Q: The target is a likely mitochondrial ribosomal protein from Ustilaginaceae: MVIQTIEGIVTKAGVMAKTVTVTVERRLLHPKLLKPYIRHKKYLVHDEGNSLSVGDKIIAEACRPLSARKRFTLSDKIGTKQEAQARRAKAESFMSAEDKEKIRIEQLVKDETAKRAGGSGSR

The starting binder is a nanobody: EVQLVESGGGLVQPGGSLRLSCAASGFSDETYTIIGWVRRAPGKGEELVARILVRLGRTSYADSVKGRFTISADISKNTAYLQMNSLRVEDTAVYYCARVDYDPYYKSPLDLYWGQGTLVTVSS

A model of the two together, with the target as the first chain:
């Protein structure tokens, strides 16, 4: 699949120089049920100026491979950090710290179960 | 684009019941979805009345509705429900379905989605 641009939210920054992780919502159609469903996909995006922070909404464009996994570069910043922080804060009001802890525990159990099952259910 | 479609609103007498539905466009295997019901009444701000962390079945309710409202979800139908019992005049509001997806590896919500709302009127 050829992707000329992607639009998403920076979900990881500051780990590698000039690189952010951008999470992109993918709208898909279930082939048998013909019902829409949503997936989130993560892309490494080149940020030459180290200008991006977690929460920024951006457009990235495909570029020549800059590394094995980095094939996109920052094209435009379409939401400020302040605007993104306000939206994130409202979204976080739907969650409690206990919810996040229970999710963390459930994810650990799933990871252990997948290891014991020989990887057949890993995703 | 995520789509949320509310239904089930209407006119009901005090003490009556209604069941609201929120049909979502799908639940992700890689994130954790929270569905919430938010209401707005004239002269009052927004109130998150109930929410459910779908895959874990974890729920919470506003004090104003505890014991009267129950939130649930049917993952196979991509639908969340709000059962509203013992309705009171002060429950009159537009009820909005909201959705938040949480990514456990990045420990943050990705975005917040809203439906168009469904009117609930509690009146004699």
């Amino acid at each position: 699949m050829v992707i000329q641009t992607i639009e998403g939210i920076v979900t990881k920054a500051g780990v590698m120089a000039k690189t952010v992780t951008v999470t992109v919502e993918r709208r898909l159609l279930h082939p048998k049920l013909l019902k829409p469903y949503i997936r989130h996909k993560k892309y490494l995006v080149h940020d030459e100026g180290n200008s991006l922070s977690v929460g920024d909404k951006i457009i990235a464009e495909a570029c020549r491979p800059l590394s094995a996994r980095k094939r996109f570069t920052l094209s435009d910043k379409i939401g400020t950090k302040q605007e993104a922080q306000a939206r994130r804060a409202k979204a976080e009001s739907f969650m409690s710290a206990e919810d996040k802890e229970k999710i963390r525990i459930e994810q650990l159990v799933k990871d252990e179960t997948a290891k014991r099952a020989g990887g057949s259910g890993s995703r | 684009e995520v789509q949320l479609v509310e239904s089930g609103g209407g006119l009901v007498q005090p003490g009556g019941s209604l069941r609201l539905s929120c049909a979502a466009s799908g639940f992700s295997d890689e994130t954790y979805t929270i569905i919430g019901w938010v209401r707005r009444a004239p002269g009052k701000g927004e109130e998150l009345v109930a929410r459910i962390l779908v895959r874990l079945g974890r729920t919470s309710y506003a004090d104003s509705v505890k014991g009267r409202f129950t939130i649930s979800a049917d993952i196979s139908k991509n639908t969340a429900y709000l059962q509203m019992n013992s309705l009171r005049v002060e429950d009159t509001a537009v009820y909005y379905c909201a959705r938040v997806d949480y990514d456990p590896y990045y420990k943050s919500p990705l975005d917040l989605y809203w439906g168009q709302g469904t009117l609930v009127t509690v009146s004699s």

Where do they meet?

A: Every structure and binding effect described here is computed, not measured. Numbering is sequential along each chain, with no antibody scheme. The binder's framework and CDR loops meet a helical stretch of the target from Arg87 to Lys110, with several hydrophobic side chains gathered around target Phe94. CDR1 and CDR3 also reach the target's strands, including Arg39, His40 and Lys42.

Q: What does the binder variant Glu30Asp + Asp111Glu do?

A: Computed binding goes up sharply. In CDR1, Glu30 only grazes target His40, whereas the shorter Asp30 hydrogen-bonds to its backbone and side chain and forms a salt bridge with target Arg39. In CDR3, the longer Glu111 switches salt-bridge partners from target Arg87 to Lys57. Neither edit can be credited alone, and both are carried forward in the best design so far.

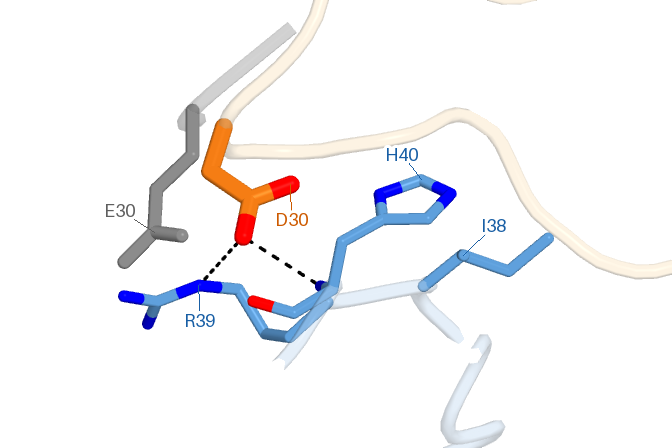
Glu30Asp is shown with the old side chain gray, the new one orange, and target Ile38, Arg39 and His40 blue. Each close-up shows one of several predicted models, with close polar atoms joined by dashes; some don't hold up in repeat predictions, and the text doesn't count them.

Q: What about adding Asp29Leu?

A: The modelled interface deteriorates badly against the best design so far, so the edit is dropped. Asp29 pairs with target Arg39 and makes a backbone hydrogen bond to target Ile38. Leucine, similar in size but uncharged, holds neither, and the binder shifts. The charge probably helps align CDR1 with this strand.

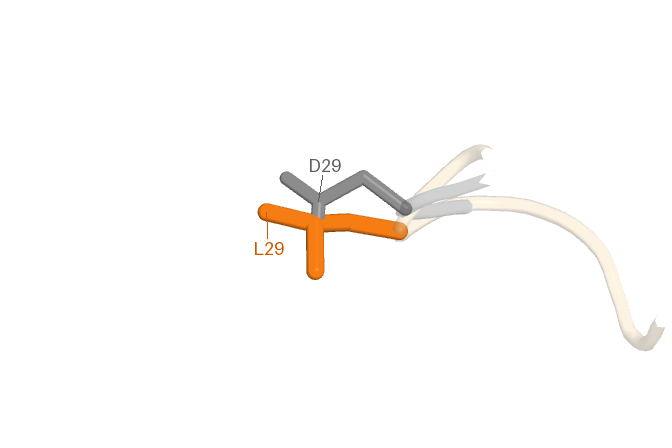
Asp29Leu is shown with the old binder laid onto the new pose and no target residue near enough to draw.

Q: And Tyr32His + Asp103Thr?

A: Computed binding goes down steeply. His32 keeps the tyrosine's contact with target Ile103 and hydrogen bond to Glu106, but loses the packing against Glu106. Neutral Thr103 gives up the salt bridge to target Lys42, and the pose moves. Either edit could be responsible.

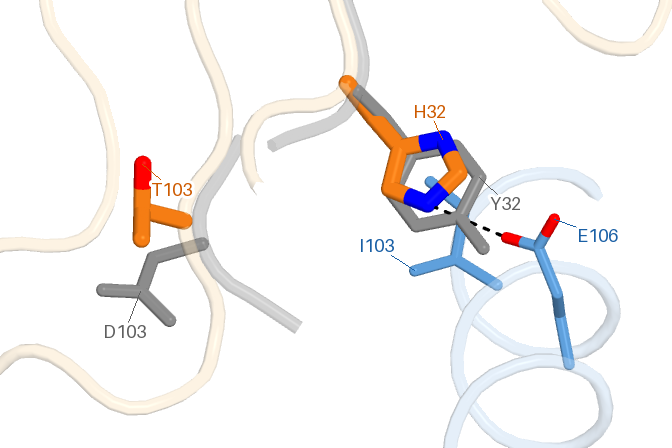
Tyr32His + Asp103Thr appears with target Ile103 and Glu106, the old binder overlaid on the new pose.

Q: How does Tyr106Ser + Pro109Val fare in CDR3?

A: The modelled interface deteriorates greatly. Tyr106 lies across target Thr11, Lys12, Thr21 and Lys42, while the small serine finds no stable partner. Val109 retains the proline's contacts with target Ala91 and Glu92 but loses Arg88, and the binder shifts. The missing aromatic ring is a plausible cause, though it is not isolated here.

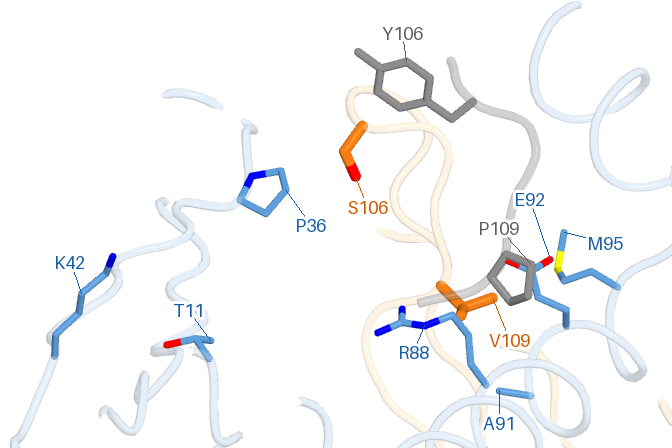
Tyr106Ser + Pro109Val is drawn with target residues including Thr11, Lys42, Ala91 and Glu92.

Q: What happens with Tyr102Glu + Tyr106Gln?

A: Computed binding goes down a long way. Glu102 still touches target Met95 but loses Lys100 and Ile103, and Gln106 leaves the tyrosine's patch for target Val15 as the pose changes. Flexible polar side chains may be poor substitutes for these broad rings.

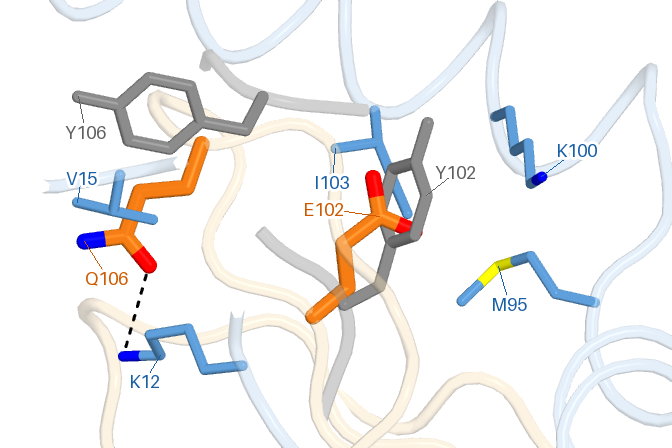
Tyr102Glu + Tyr106Gln appears with target Lys12, Val15, Met95, Lys100 and Ile103, the old binder overlaid on the new pose.

Q: And Asp30Tyr + Tyr105Thr?

A: The modelled interface deteriorates. Tyr30 rests against target His40 but lacks the aspartate's hydrogen bonds and its salt bridge to target Arg39. Binder position 105 has no lasting contact before or after, so position 30 is the likelier cause.

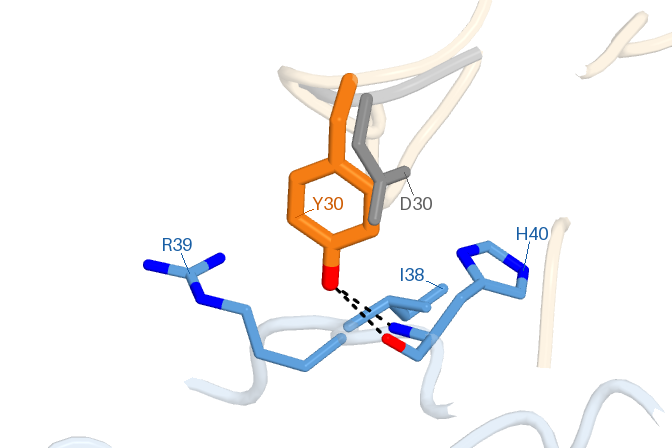
Asp30Tyr is drawn with target Ile38, Arg39 and His40.

Q: What does Asp30Gln do alone?

A: It sends computed binding sharply down. Glutamine can hydrogen-bond, but it is longer and neutral, and it keeps no hold on target Arg39 or His40. The binder moves, and its Phe27 and Ser28 lose target Ile38. Polarity alone seems insufficient here.

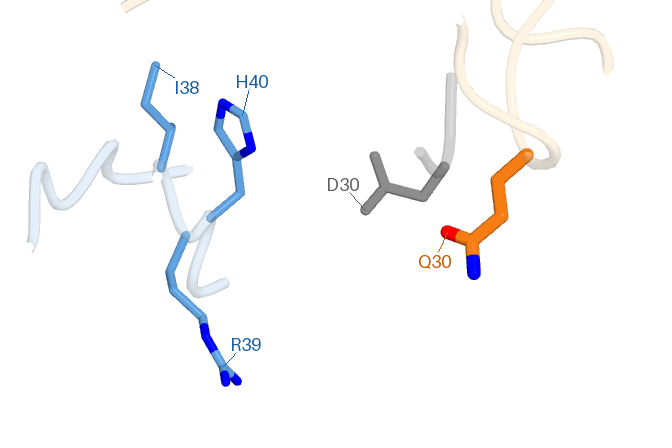
Asp30Gln is shown alongside target Ile38, Arg39 and His40.

Q: How about Arg99Ser + Leu110His?

A: Computed binding goes down. Arg99 only brushes target Ile38, and serine makes no stable contact. Leu110 sits against target Thr23 and His40 on the strands, whereas His110 meets helical Glu92 and Met95 in an altered pose. Its hydrogen bond to Glu92 may not repay the lost packing, though the edits cannot be separated.

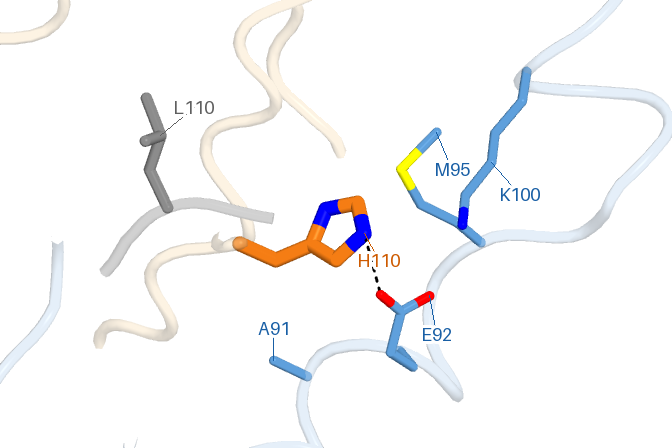
Leu110His appears with target Ala91, Glu92, Met95 and Lys100, the old binder overlaid on the new pose.

Q: And Ser108Arg?

A: The modelled interface deteriorates. Ser108 skims target Thr11 and Arg88. Arginine gains a salt bridge to target Glu25 but comes near the like charge of Arg27, and the binder shifts, losing CDR1 contacts with target Ile38. Those costs apparently outweigh the new pairing.

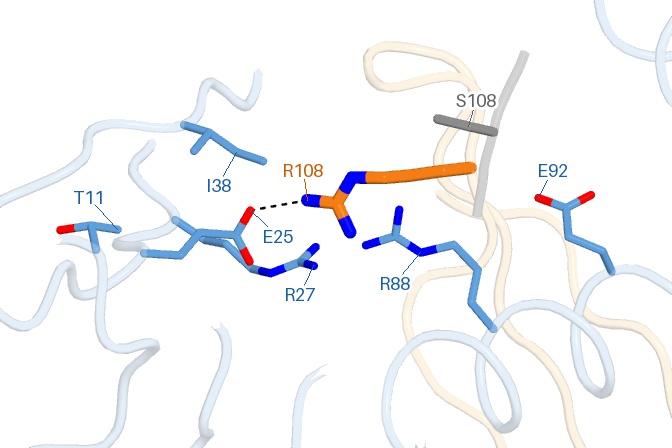
Ser108Arg is drawn with target residues including Thr11, Glu25, Arg27 and Arg88.

Q: In CDR2, what does Arg51Met do?

A: Computed binding goes down drastically. Arg51 forms a salt bridge with target Asp99 and a hydrogen bond to the backbone of target Phe94. Methionine's side chain can supply neither, which may explain why this variant cannot be placed reliably on the target.

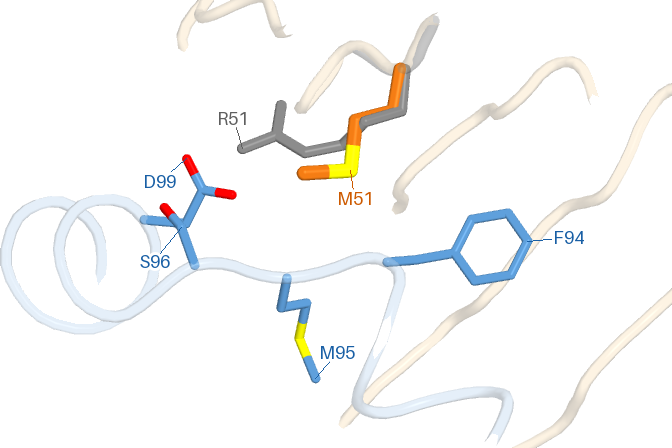
Arg51Met is laid onto the earlier pose, with target Phe94, Met95, Ser96 and Asp99.

Q: And Arg58Thr?

A: The modelled interface improves, and the edit joins the best design so far. Arg58 forms salt bridges with target Glu98 and Asp99 and lies against Lys102, while threonine only skims them. Binder Tyr32 gains a hydrogen bond to target Gln107, but so it does in several poorer variants. The contacts do not clearly explain the gain.

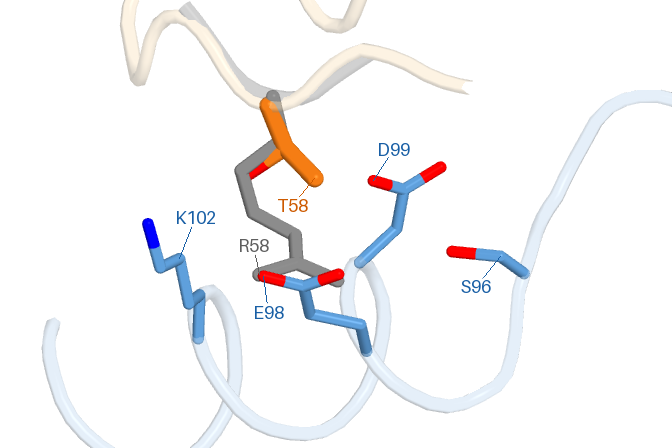
Arg58Thr is shown with target Ser96, Glu98, Asp99 and Lys102.

Q: On that background, what does Tyr106Thr do?

A: Computed binding goes down heavily. Threonine keeps target Thr11 but loses Lys12, Thr21 and Lys42. Both side chains carry a hydroxyl, so this single edit suggests that the ring's reach and surface are what matter.

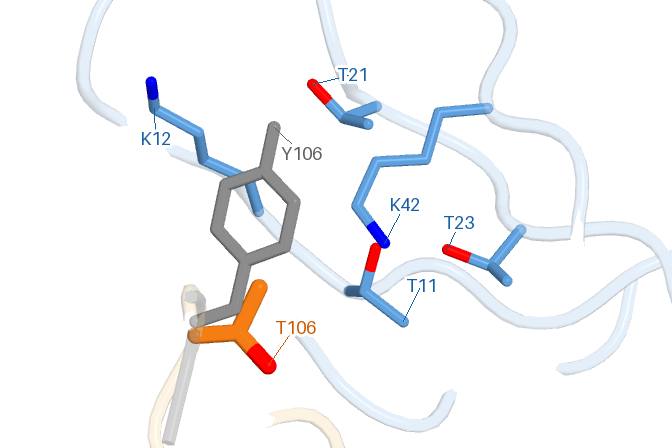
Tyr106Thr is drawn with target Thr11, Lys12, Thr21, Thr23 and Lys42.

Q: What about Tyr106Arg?

A: The modelled interface deteriorates. Arginine abandons the tyrosine's patch for a salt bridge with target Glu25, and the pose shifts. It has length, but its positive charge probably suits a surface bearing Lys12 and Lys42 poorly.

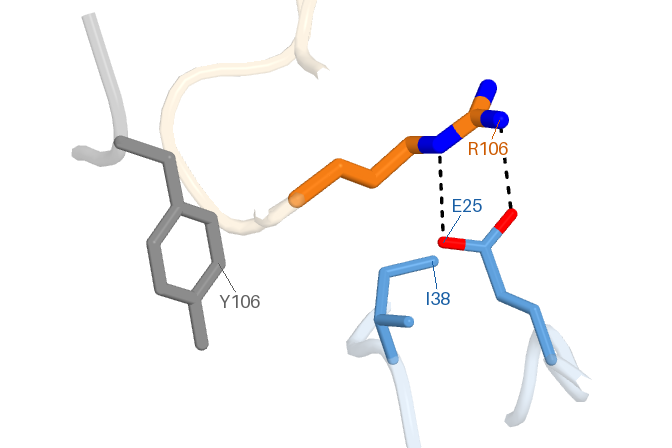
Tyr106Arg appears with target Glu25 and Ile38, the old binder overlaid on the new pose.

Q: And Asp30Gly?

A: Computed binding goes down by a wide margin. With no side chain, binder position 30 loses its hold on target Arg39 and His40, and its neighbours let go of target Ile38 as the binder moves. This supports the aspartate's role as an anchor for CDR1.

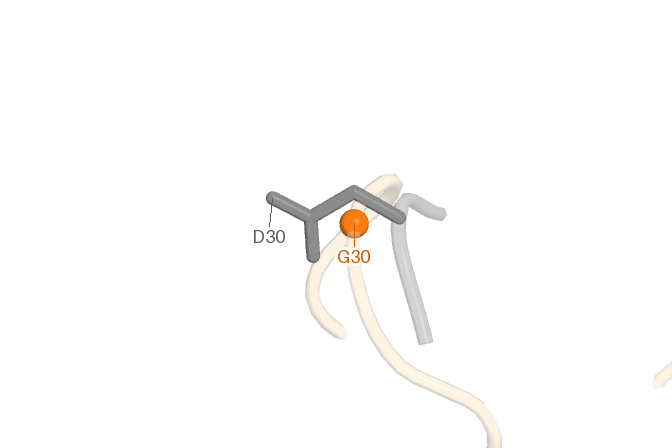
Asp30Gly is shown with the old binder laid onto the new pose and no target residue within drawing range.

Q: How does Arg51Ile + Asp101Gln turn out?

A: The modelled interface deteriorates severely, and no trustworthy pose emerges. Gln101 removes a negative charge that lay near target Glu25, at a position touching target His40. Ile51 cannot make the arginine's bonds to target Phe94 and Asp99. Given Arg51Met, that loss could suffice, leaving the effect of Gln101 unknown.

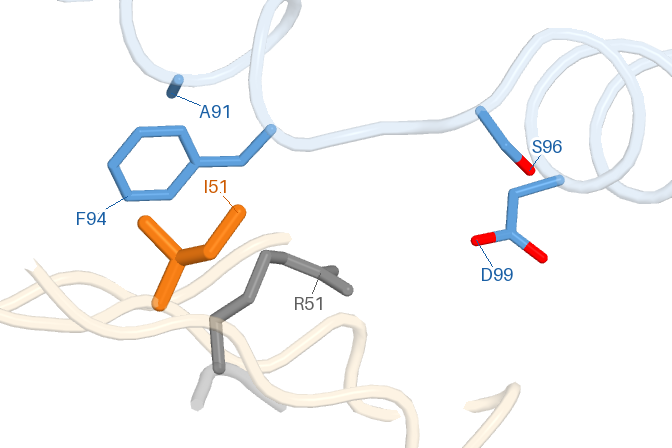
Arg51Ile is drawn with target Ala91, Phe94, Ser96 and Asp99.

Q: What about Pro109Phe?

A: Computed binding goes up, and the edit is kept in the best design so far. Phenylalanine preserves the proline's contacts with target Ala91 and Glu92 and extends to Met95. The larger ring probably covers more of the helix's hydrophobic face.

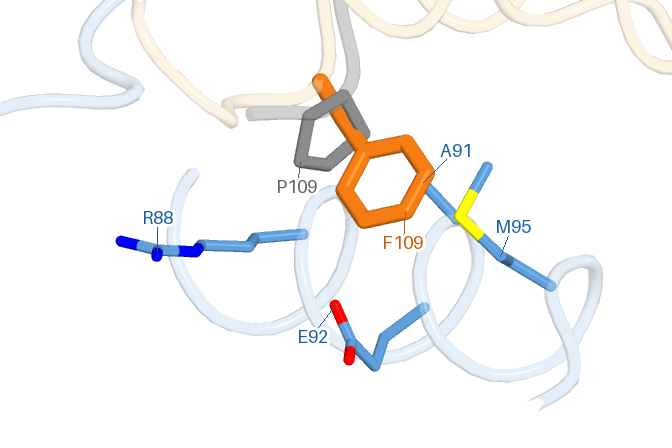
Pro109Phe is shown with target Arg88, Ala91, Glu92 and Met95.

Q: And Gly26Trp + Tyr113Glu?

A: The modelled interface deteriorates greatly. Trp26 leans on target Ile38, which glycine only grazes, but Glu113 loses the tyrosine's hydrogen bond and packing with target Glu25. Binder Asn78 also loses its bonds to target Lys35 and Pro36. Repulsion between the glutamates or the tryptophan's bulk could be responsible.

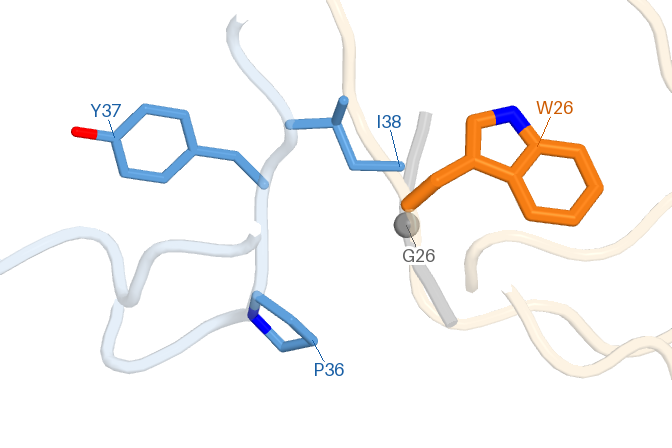
Gly26Trp is drawn with target Pro36, Tyr37 and Ile38.

Q: Which design is best overall?

A: It carries Glu30Asp + Arg58Thr + Pro109Phe + Asp111Glu. Its computed binding is far above the starting design's, and its interface is confidently modelled, with Thr58 now hydrogen-bonding to target Asp99.

Its sequence is: EVQLVESGGGLVQPGGSLRLSCAASGFSDDTYTIIGWVRRAPGKGEELVARILVRLGTTSYADSVKGRFTISADISKNTAYLQMNSLRVEDTAVYYCARVDYDPYYKSFLELYWGQGTLVTVSS

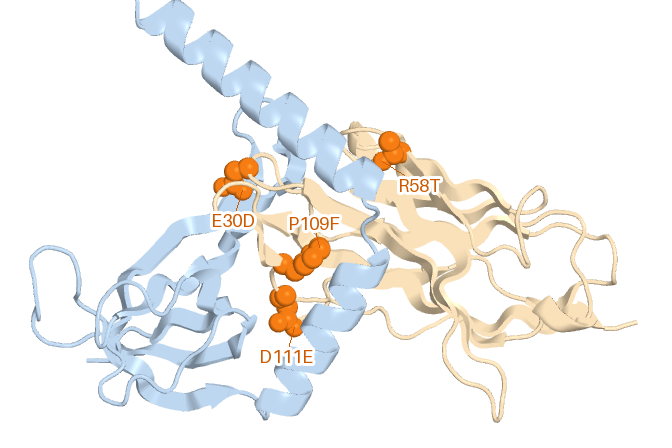
The whole final complex shows the target pale blue, the binder pale orange, and side chains that differ from the start as orange spheres.

Q: What does this target want from a binder?

A: Along the target's strands, the predictions favor aspartates at binder positions 29 and 30, facing target Arg39 and His40, and a broad tyrosine at 106 across target Thr11, Lys12, Thr21 and Lys42. On the helical side, they favor binder Arg51 bonded to target Phe94 and Asp99, an aromatic Phe109 reaching target Met95, and a small threonine over arginine at 58. Binder Tyr32, Tyr102, Asp103, Leu110, Glu111 and Tyr113 also contact the target, but their support comes only from paired edits.

The predictions disfavor neutral replacements for the CDR1 aspartates, hydrophobic residues at 51, smaller polar residues at 106, and arginine at 106 or 108. They also weigh against gaining a salt bridge at the price of pulling CDR1 away from target Ile38.